# Helices on a Mixed Surface: Redesigning a Binder for a Nucleotidyl Transferase Domain

The target is a polymerase nucleotidyl transferase domain-containing protein from Cyanobacteriota. The site considered here poses a mixed chemical problem: greasy side chains lie close to arginines and acidic residues. A binder must bury the former without leaving the latter unpaired or facing like charge. No binding was measured for any design below; structures and outcomes alike are a prediction model's output.

Target sequence: MIPFSQIQAFSQQIAERFEPERIILFGSYACGEPNKNSDVDLLVILPFEELPVHKAIEIRQRVPATFPLDLIARTPEQIQQRLEMGDFFIQDILNNGQVLYEAHHSRMD

Starting binder, a 90-residue minibinder: SRKNKRRYIRSLFSILKRIFRYIRIAKGGKLKMLNNFVKEFEEQYEKGDNEEIIELLKELAKKIKSQKDPTLKYLAEDIEEVIEFIEEQD

Here is the predicted structure of the unmutated complex.
């Protein structure tokens, strides 16, 4: 099983290079029943113009994982669109996933 | 490029395993059609036949759409995204 500290460090490397809006851990590592063959499941929410599968491959290439990884890249607009269409899988990730990184939007108060 | 062919097929297989896992979660693990599809997909993946892989993915997406099951609807879209990715690799 992969230690959470290793997953957290990996997410931080993604955050440093890609400046995502959020990185969310989901699947068995978030739900508490991973086994030695389980993939680490990450959703990375960030702006981009290419196909999501291209962005996911770019992230994996620039931040190589040392563990089995399943990575989804989505724009914030794509997340909102999926929620409006009733995508239960995206809803579950957002409601029950574990946020590993969240950008702090500056607000003028 | 020809060197990127093996890397992209491996990344594609990982992405497709994610999609298959999501289908399994949505249906509670009772998906006989998925097991047959995965077996055939693995055969074509070992051969490196992208055109057969594309045809298999199109058949899966079509079958998912024909079932009119809301829990599978968005997975057909994910499959179509993978098809577009493969078709863009020249």
């Amino acid at each position: 099983m992969i230690p959470f500290s290793q997953i957290q460090a990996f997410s931080q490397q993604i955050a440093e290079r890609f400046e995502p809006e959020r990185i969310i851990l989901f699947g068995s590592y978030a739900c508490g029943e991973p086994n030695k063959n389980s993939d680490v499941d990450l959703l990375v929410i960030l702006p981009f113009e290419e196909l999501p599968v291209h962005k996911a491959i770019e992230i994996r290439q620039r931040v190589p994982a040392t563990f089995p990884l399943d990575l989804i890249a989505r724009t914030p607009e794509q997340i909102q669109q999926r929620l409006e269409m009733g995508d239960f899988f995206i809803q579950d990730i957002l409601n029950n996933g574990q946020v590993l990184y969240e950008a702090h939007h500056s607000r003028m108060d | 490029s020809r060197k990127n062919k093996r890397r992209y097929i491996r990344s594609l297989f990982s992405i497709l395993k994610r999609i298959f896992r999501y289908i399994r979660i949505a249906k509670g693990g009772k998906l006989k059609m998925l097991n047959n599809f995965v077996k055939e997909f693995e055969e074509q993946y070992e051969k490196g036949d992208n055109e057969e892989i594309i045809e298999l993915l199109k058949e899966l997406a079509k079958k998912i759409k024909s079932q009119k099951d809301p829990t599978l609807k968005y997975l057909a879209e994910d499959i179509e995204e993978v098809i577009e990715f493969i078709e863009e690799q020249d």

On the target, V53, I57, M85, F88 and F89 supply much of the nonpolar surface, while R60, R74, R82 and D70 supply charge. The starting binder was modelled with two helices against this site. From helix 1, S11 and I15 reached the target's I57, R18 paired with its D70, and Y22 lay on its F26 and F89. From helix 4, D78 paired with the target's R74 and R82, and F85 sat among its V53, H54 and I57. This binder was the first reference.

## E84S and F85I

The first variant changed two neighbours on helix 4: E to S at position 84 and F to I at position 85. In the reference, E84 packed on the target's L51, and F85 filled the space between its V53, H54 and I57.

Predicted binding of the target by this binder after E84S and F85I deteriorated, so the reference stood. The model no longer settled on a reliable placement, leaving no new contacts to read. Isoleucine is nonpolar but lacks phenylalanine's aromatic ring, which may have cost packing; the effect of E84S cannot be separated from it.

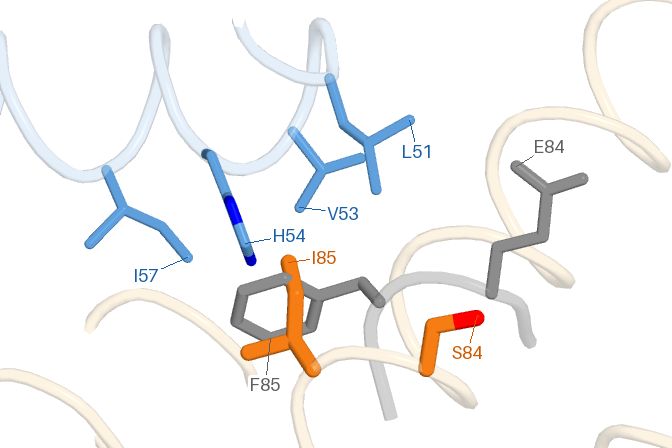
Close-up of F85I and E84S with the target's L51, V53, H54 and I57; the old side chains are gray, the new ones orange and the target's residues blue. These views use one predicted model apiece and draw its polar contacts as dashes; the text counts only contacts that most of the models share.

## R7Q, R21K, Y22Q and Y74K

Four mutations came together: R to Q at position 7, R to K at 21, Y to Q at 22, and Y to K at 74. R7 had only grazed the target's Q61, while R21 formed a salt bridge with its D41. Y22 packed on F26 and F89, and Y74 packed around M85, G86 and D87, with a hydrogen bond to the backbone of M85.

The change was expected to bring a decline in binding, and the reference was kept. No dependable pose emerged. One plausible contributor is Y74K, which put a positive charge near the target's R82, but four simultaneous mutations prevent any firm assignment.

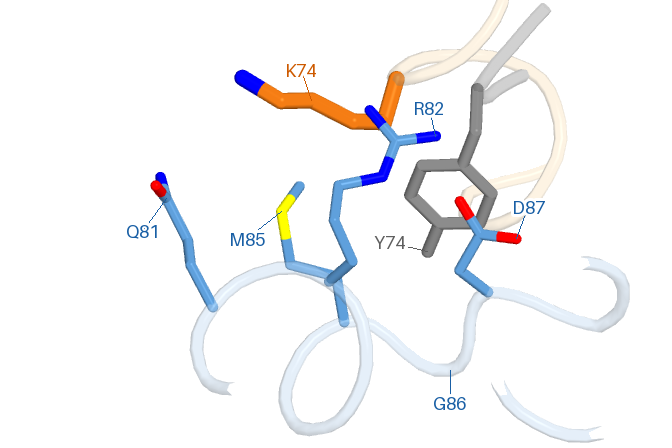
Close-up of Y74K with the target's Q81, R82, M85, G86 and D87.

## Y22G and D78S

This variant carried Y to G at position 22 and D to S at position 78. Y22 packed on the target's F26 and F89; D78 made salt bridges with its R74 and R82.

The binder with Y22G and D78S was a weaker predicted hit than the reference, which remained in place. Again the model gave no trustworthy interface. Glycine has no side chain to cover the phenylalanines, and serine has no charge to pair with the arginines, so either loss could have contributed.

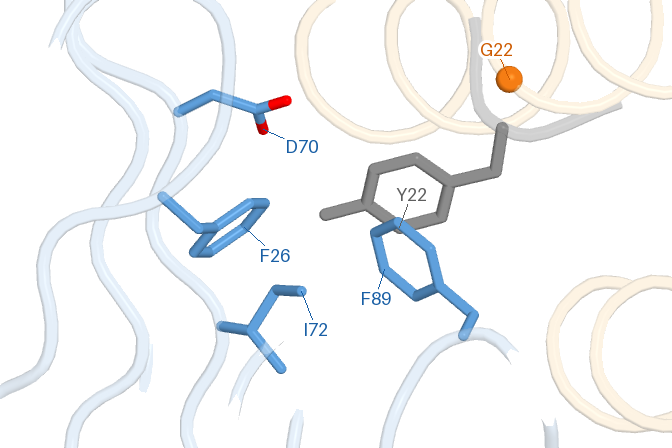
Close-up of Y22G, with the variant laid onto the earlier design's pose, showing the target's F26, D70, I72 and F89.

## S11T and Y22N

Both mutations sat on helix 1: S to T at position 11, where serine touched the target's I57, and Y to N at position 22, where tyrosine packed on F26 and F89.

Once S11T and Y22N were introduced, the binder became a tighter one by prediction, and both mutations were carried into the new reference. T11 still packed on I57, N22 kept F89 but not F26, and the binder's unchanged K73 now packed on the target's M85. These contacts don't explain the gain clearly, nor do they show which mutation mattered more.

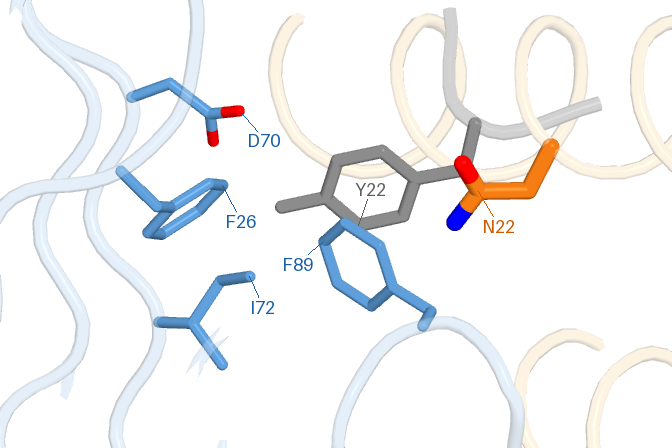
Close-up of Y22N with the target's F26, D70, I72 and F89.

## N4Y and Y74P

Next came N to Y at position 4, near the start of helix 1, and Y to P at position 74 on helix 4. N4 had no steady contact with the target; Y74 now packed on its R82 and D87.

For the variant with N4Y and Y74P, binding to the target probably improved, and the pair joined the reference. Y4 still made no steady contact. P74 packed on R82, M85 and D87, so a compact, uncharged side chain appeared to suit this spot, although the two mutations were not tested apart.

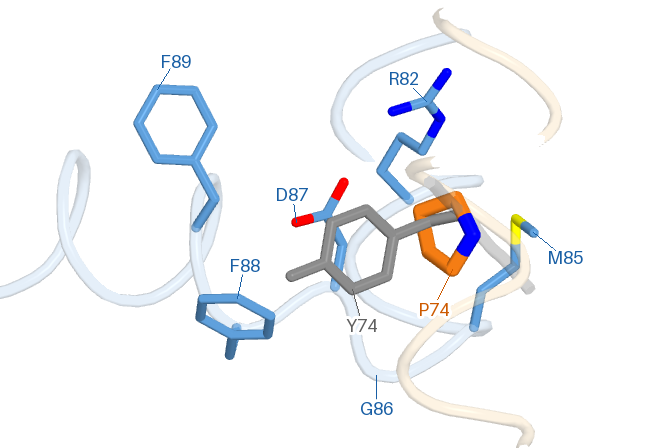
Close-up of Y74P with the target's R82, M85, G86, D87, F88 and F89.

## K3T, S14N, E59K and E77I

Four mutations followed: K to T at position 3, S to N at 14, E to K at 59, and E to I at 77. K3 and E59 had no steady target contact, and S14 only brushed the target's L69 and D70. E77 packed on M85 and formed a salt bridge with R82.

Predicted binding of the target by this binder after the four mutations improved, and all of them were carried forward. I77 kept its packing on M85 but gave up the salt bridge, while K73 lost its contact with M85. A nonpolar side chain against methionine is a sensible match, but the gain belongs to the group.

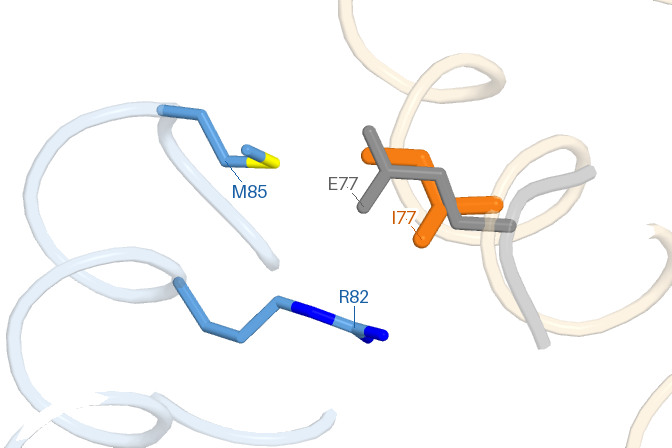
Close-up of E77I with the target's R82 and M85.

## R10L and E81N

This variant combined R to L at position 10, where arginine had no steady contact, with E to N at position 81. E81 packed on the target's P52 and formed a salt bridge with its R82.

The outcome expected for binding was a decline, and the reference was unchanged. L10 just reached the target's R60, and K73 regained M85, but N81 had no steady contact at all. Asparagine is shorter than glutamate and uncharged, so the lost contacts at position 81 are a reasonable, though unisolated, explanation.

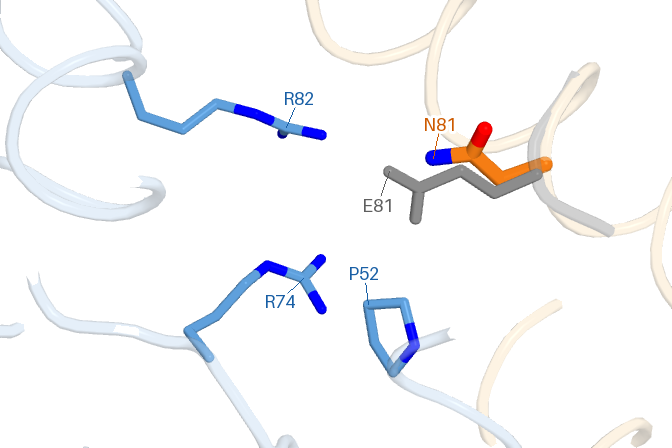
Close-up of E81N with the target's P52, R74 and R82.

## R7N, Y8M and R10L

R10L returned, now alongside R to N at position 7 and Y to M at position 8. R7 packed on the target's Q61, whereas Y8 and R10 made no steady contact.

The binder with R7N, Y8M and R10L was a stronger predicted hit than the reference, and all three mutations were kept. N7 packed on R60 and hydrogen-bonded to Q61, M8 packed on I57, and L10 lightly touched R60. Elsewhere, Y4 now packed on I57, T11 hydrogen-bonded to R60, and N14 did so to the backbone of L69. Methionine's nonpolar match to I57 probably helped, as part of a joint effect.

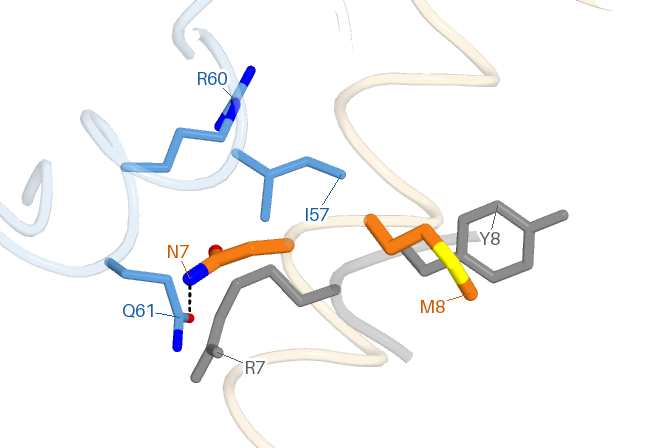
Close-up of R7N and Y8M with the target's I57, R60 and Q61.

## T11F, I77Y, E81W and E84W

Four positions received aromatic residues: T to F at 11, I to Y at 77, E to W at 81, and E to W at 84. T11 packed on the target's I57 and hydrogen-bonded to R60, I77 packed on M85, E81 packed on P52 and paired with R74, and E84 packed on L51.

With these mutations introduced, the binder became a much weaker one by prediction, so the reference stayed. The model found no credible pose. Four bulky rings may simply have been too large for the space available, and two of them also removed negative charge.

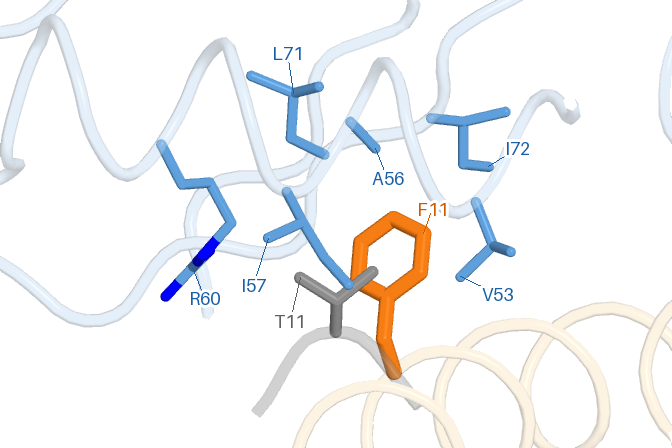
Close-up of T11F with the target's V53, A56, I57, R60, L71 and I72.

## T3I, M8R, N22Y and F85W

Here the mutations were T to I at position 3, M to R at 8, N to Y at 22, and F to W at 85. T3 grazed the target's Q61, M8 packed on I57, N22 packed on F88 and F89, and F85 packed on V53, H54 and I57.

For this variant, binding to the target probably deteriorated by a large margin, and none of the mutations was kept. Y22 gained a hydrogen bond to D87, but R8 barely met I57, W85 lost H54, and both N7's hydrogen bond to Q61 and E81's salt bridge with R74 disappeared. Replacing nonpolar M8 with a charged residue beside I57 is one likely cost among several.

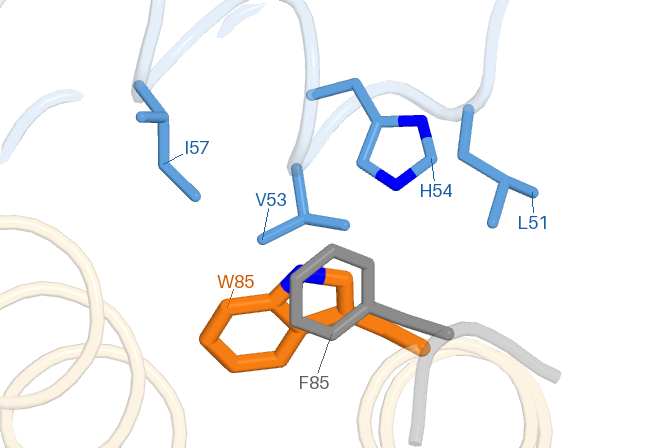
Close-up of F85W with the target's L51, V53, H54 and I57.

## Y4F, L10V, R18Q and E81Q

This set comprised Y to F at position 4, L to V at 10, R to Q at 18, and E to Q at 81. Y4 packed on the target's I57 and Q61, with a hydrogen bond from its own backbone to Q61. L10 touched R60, R18 paired with D70 and packed on I72 and F89, and E81 packed on P52 and paired with R74.

Predicted binding of the target by this binder after the four mutations remained comparable, and the reference was retained. F4 kept its packing, V10 its light touch, and Q18 its contact with F89, while Q81 moved to L51 and K73 packed on M85. Both salt bridges were gone, so neither seemed indispensable in this combination, perhaps because much of the nonpolar packing survived.

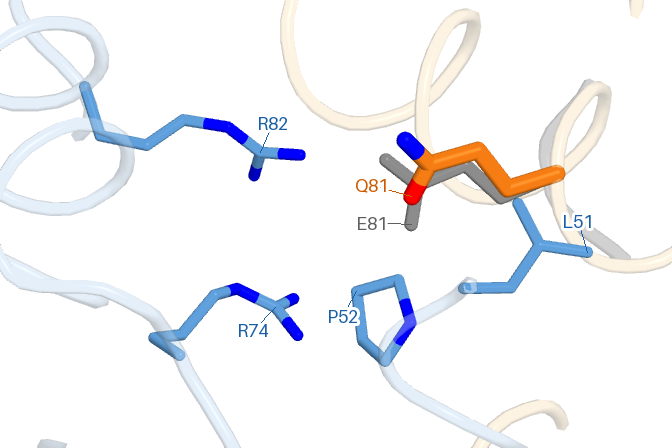
Close-up of E81Q with the target's L51, P52, R74 and R82.

## R18Q, N22G, P74R and D78E

R18Q appeared again, with N to G at position 22, P to R at 74, and D to E at 78. R18 and N22 made their contacts with D70, I72, F88 and F89 of the target, P74 packed on R82, M85 and D87, and D78 paired with R74 and R82.

The change was predicted to bring a steep decline in binding, leaving the reference in place. No reliable pose remained. P74R brought positive charge toward the target's R82, a likely source of repulsion, although the other mutations may share responsibility.

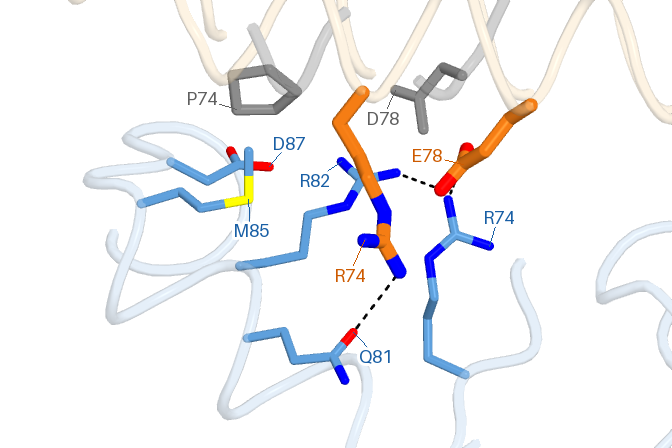
Close-up of P74R and D78E with the target's R74, Q81, R82, M85 and D87.

## I25K and K27L

Late in helix 1, I to K at position 25 altered a residue that packed on the target's F88, while K to L at position 27 altered one with no steady contact.

The binder with I25K and K27L was a comparable predicted hit to the reference, which was not replaced. K25 still packed on F88 and L27 remained uninvolved. Lysine's long hydrocarbon portion can plausibly cover an aromatic ring much as isoleucine does.

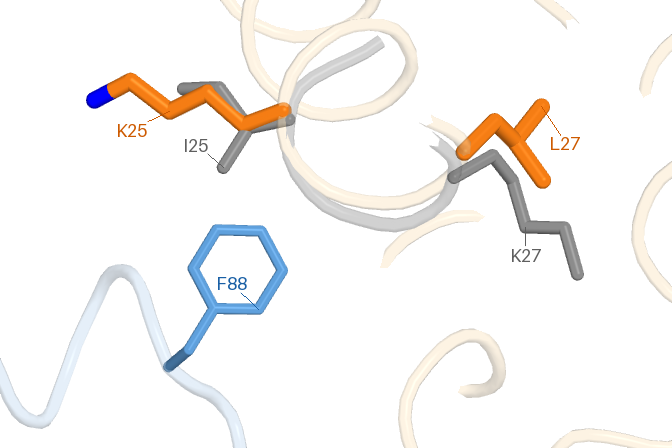
Close-up of I25K and K27L with the target's F88.

## R18Y and D78W

Two charged residues became aromatic: R to Y at position 18 and D to W at position 78. R18 paired with the target's D70 and packed on I72 and F89; D78 paired with R74 and R82.

Once both were introduced, the binder became a far weaker one by prediction, and the reference held. The whole pose shifted. Y18 met F26, G27, F89 and D92, and W78 packed on I72, R74 and F89, while N7 lost R60 and Q61. New aromatic contacts apparently did not compensate for the lost charge pairing and the displaced binder.

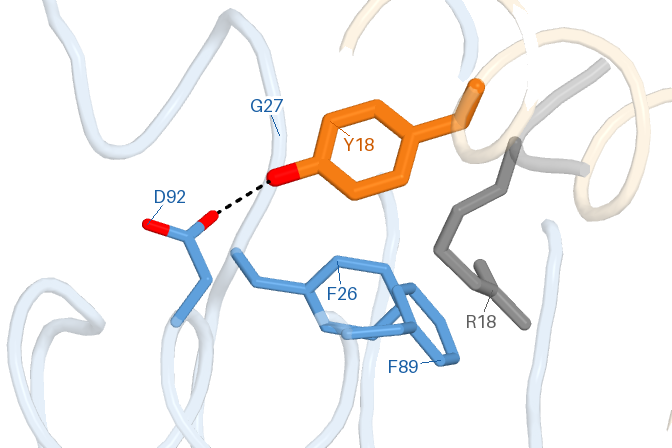
Close-up of R18Y, with the old binder laid onto the new pose, showing the target's F26, G27, F89 and D92.

## N14D, T71M and D78N

This variant had N to D at position 14, T to M at 71, and D to N at 78. N14 hydrogen-bonded to the backbone of the target's L69 and packed on D70, T71 grazed F88, and D78 paired with R74 and R82.

For the three mutations together, binding to the target probably deteriorated severely, and the reference was kept. The model could not place the binder convincingly. N14D set a negative charge near the target's D70, while D78N removed one facing two arginines; both changes run against the local charge.

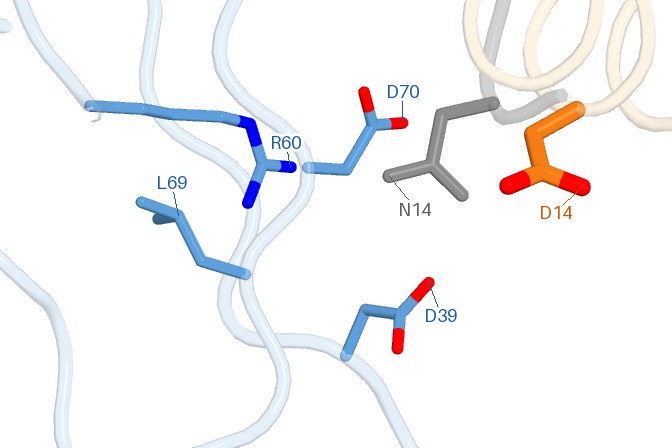
Close-up of N14D, with the variant laid onto the earlier design's pose, showing the target's D39, R60, L69 and D70.

## I15Y, R18A, A26V and P70V

The mutations were I to Y at position 15, R to A at 18, A to V at 26, and P to V at 70. I15 packed on the target's V53, R18 paired with D70 and packed on I72 and F89, A26 packed on F88, and P70 brushed M85.

Predicted binding of the target by this binder after these mutations deteriorated greatly, so nothing was carried forward. Y15 turned to I72, A18 barely met F89, and V26 still packed on F88. I19 and T71 gained phenylalanine contacts, but N7 lost R60 and Q61, and T11 lost I57. Alanine is too small and neutral to replace R18's contacts, a probable part of the loss.

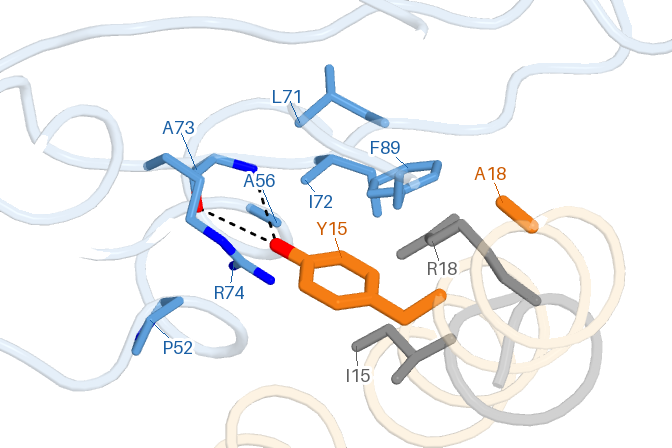
Close-up of R18A and I15Y with the target's P52, A56, L71, I72, A73, R74 and F89.

## N14E, I15V and D78N

D78N recurred, this time with N to E at position 14 and I to V at position 15. N14 contacted the target's L69 backbone and D70, I15 packed on V53, and D78 paired with R74 and R82.

The expected outcome for binding was a large decline, and the reference remained. No dependable interface was modelled. As with N14D, a negative charge was placed near D70 while D78's charge was removed, so the two effects cannot be separated.

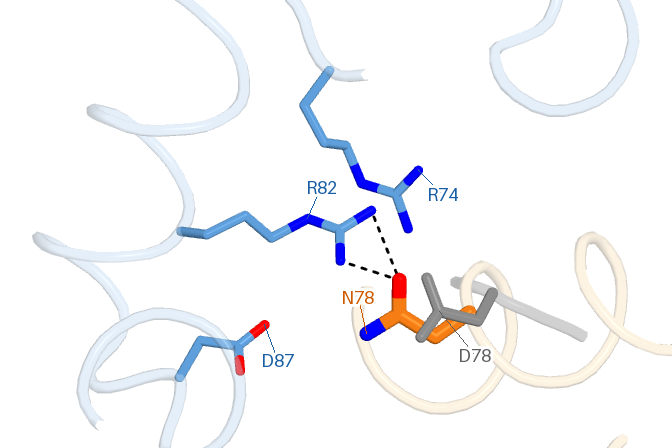
Close-up of D78N with the target's R74, R82 and D87.

## I15K and F85M

This pair changed I to K at position 15, where isoleucine packed on the target's V53, and F to M at position 85, where phenylalanine packed on V53, H54 and I57.

The binder with I15K and F85M was a weaker predicted hit than the reference, which stayed. K15 still touched V53 but lay close to the target's R74, where like charges should repel. M85 kept V53 and H54 but lost I57; T11 gained V53, and E81 lost P52.

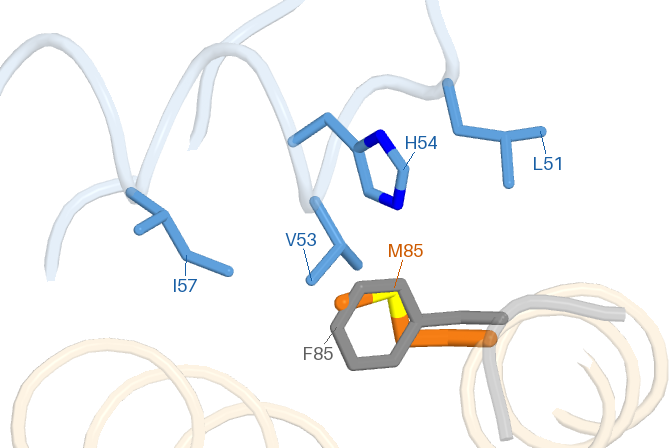
Close-up of F85M with the target's L51, V53, H54 and I57.

## I25K and Q44A

I25K returned with Q to A at position 44 on helix 2. I25 packed on the target's F88, and Q44 had no steady contact.

With these mutations introduced, the binder became neither a tighter nor a weaker one by prediction, and the reference was unchanged. K25 again packed on F88, and A44 stayed clear of the target, consistent with both substitutions being tolerated.

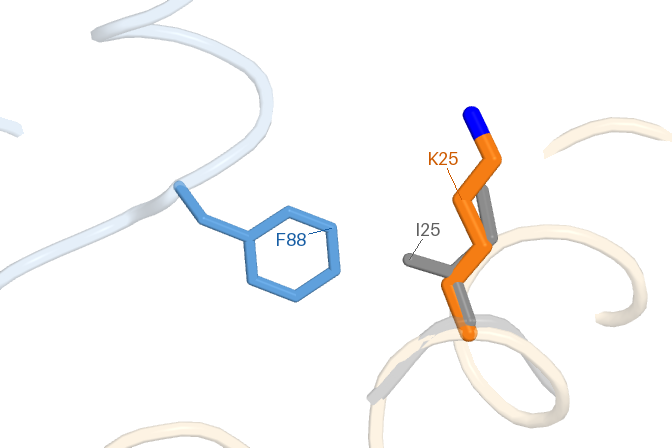
Close-up of I25K with the target's F88.

## The resulting binder

The best predicted design was therefore the variant that added R7N, Y8M and R10L to the earlier accepted mutations. Its predicted binding was far better than that of the starting binder.

Final binder sequence: SRTYKRNMILTLFNILKRIFRNIRIAKGGKLKMLNNFVKEFEEQYEKGDNEEIIELLKKLAKKIKSQKDPTLKPLAIDIEEVIEFIEEQD

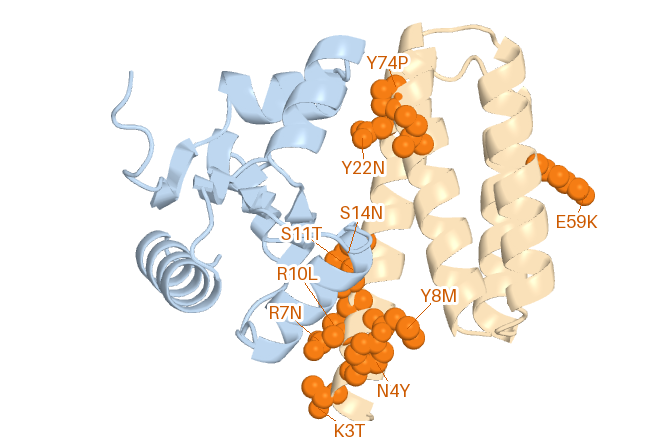
The whole final complex, with the target pale blue, the binder pale orange and the side chains that differ from the start shown as orange spheres.

## What this target wants from a binder

The predictions favor a nonpolar core spanning both helices. Position 85 held phenylalanine against the target's V53, H54 and I57; isoleucine, tryptophan and methionine all appeared in weaker variants, though never alone. Isoleucine at position 15 suited V53, and methionine at position 8 suited I57. Position 77 favored isoleucine over glutamate against M85, within a group of mutations. Position 25 was more forgiving, since lysine also covered F88.

Around that core, charge needs to be complementary. Aspartate at position 78 faced the target's R74 and R82, and every variant that changed it was predicted to be weaker, even with glutamate, though always alongside other mutations. Position 14 favored neutral asparagine near D70 over aspartate or glutamate. Position 74 favored proline, while lysine and arginine near R82 came with losses. Asparagine at position 7 and threonine at position 11 added polar contacts with Q61 and R60.

Some charges looked less essential: glutamine at positions 18 and 81 together was tolerated in one variant, whereas alanine or tyrosine at 18, and asparagine or tryptophan at 81, accompanied declines. Position 22 favored asparagine, for reasons the contacts leave unclear. What to avoid, on these predictions, is positive charge near R74 or R82, negative charge near D70, and several bulky aromatic replacements at once.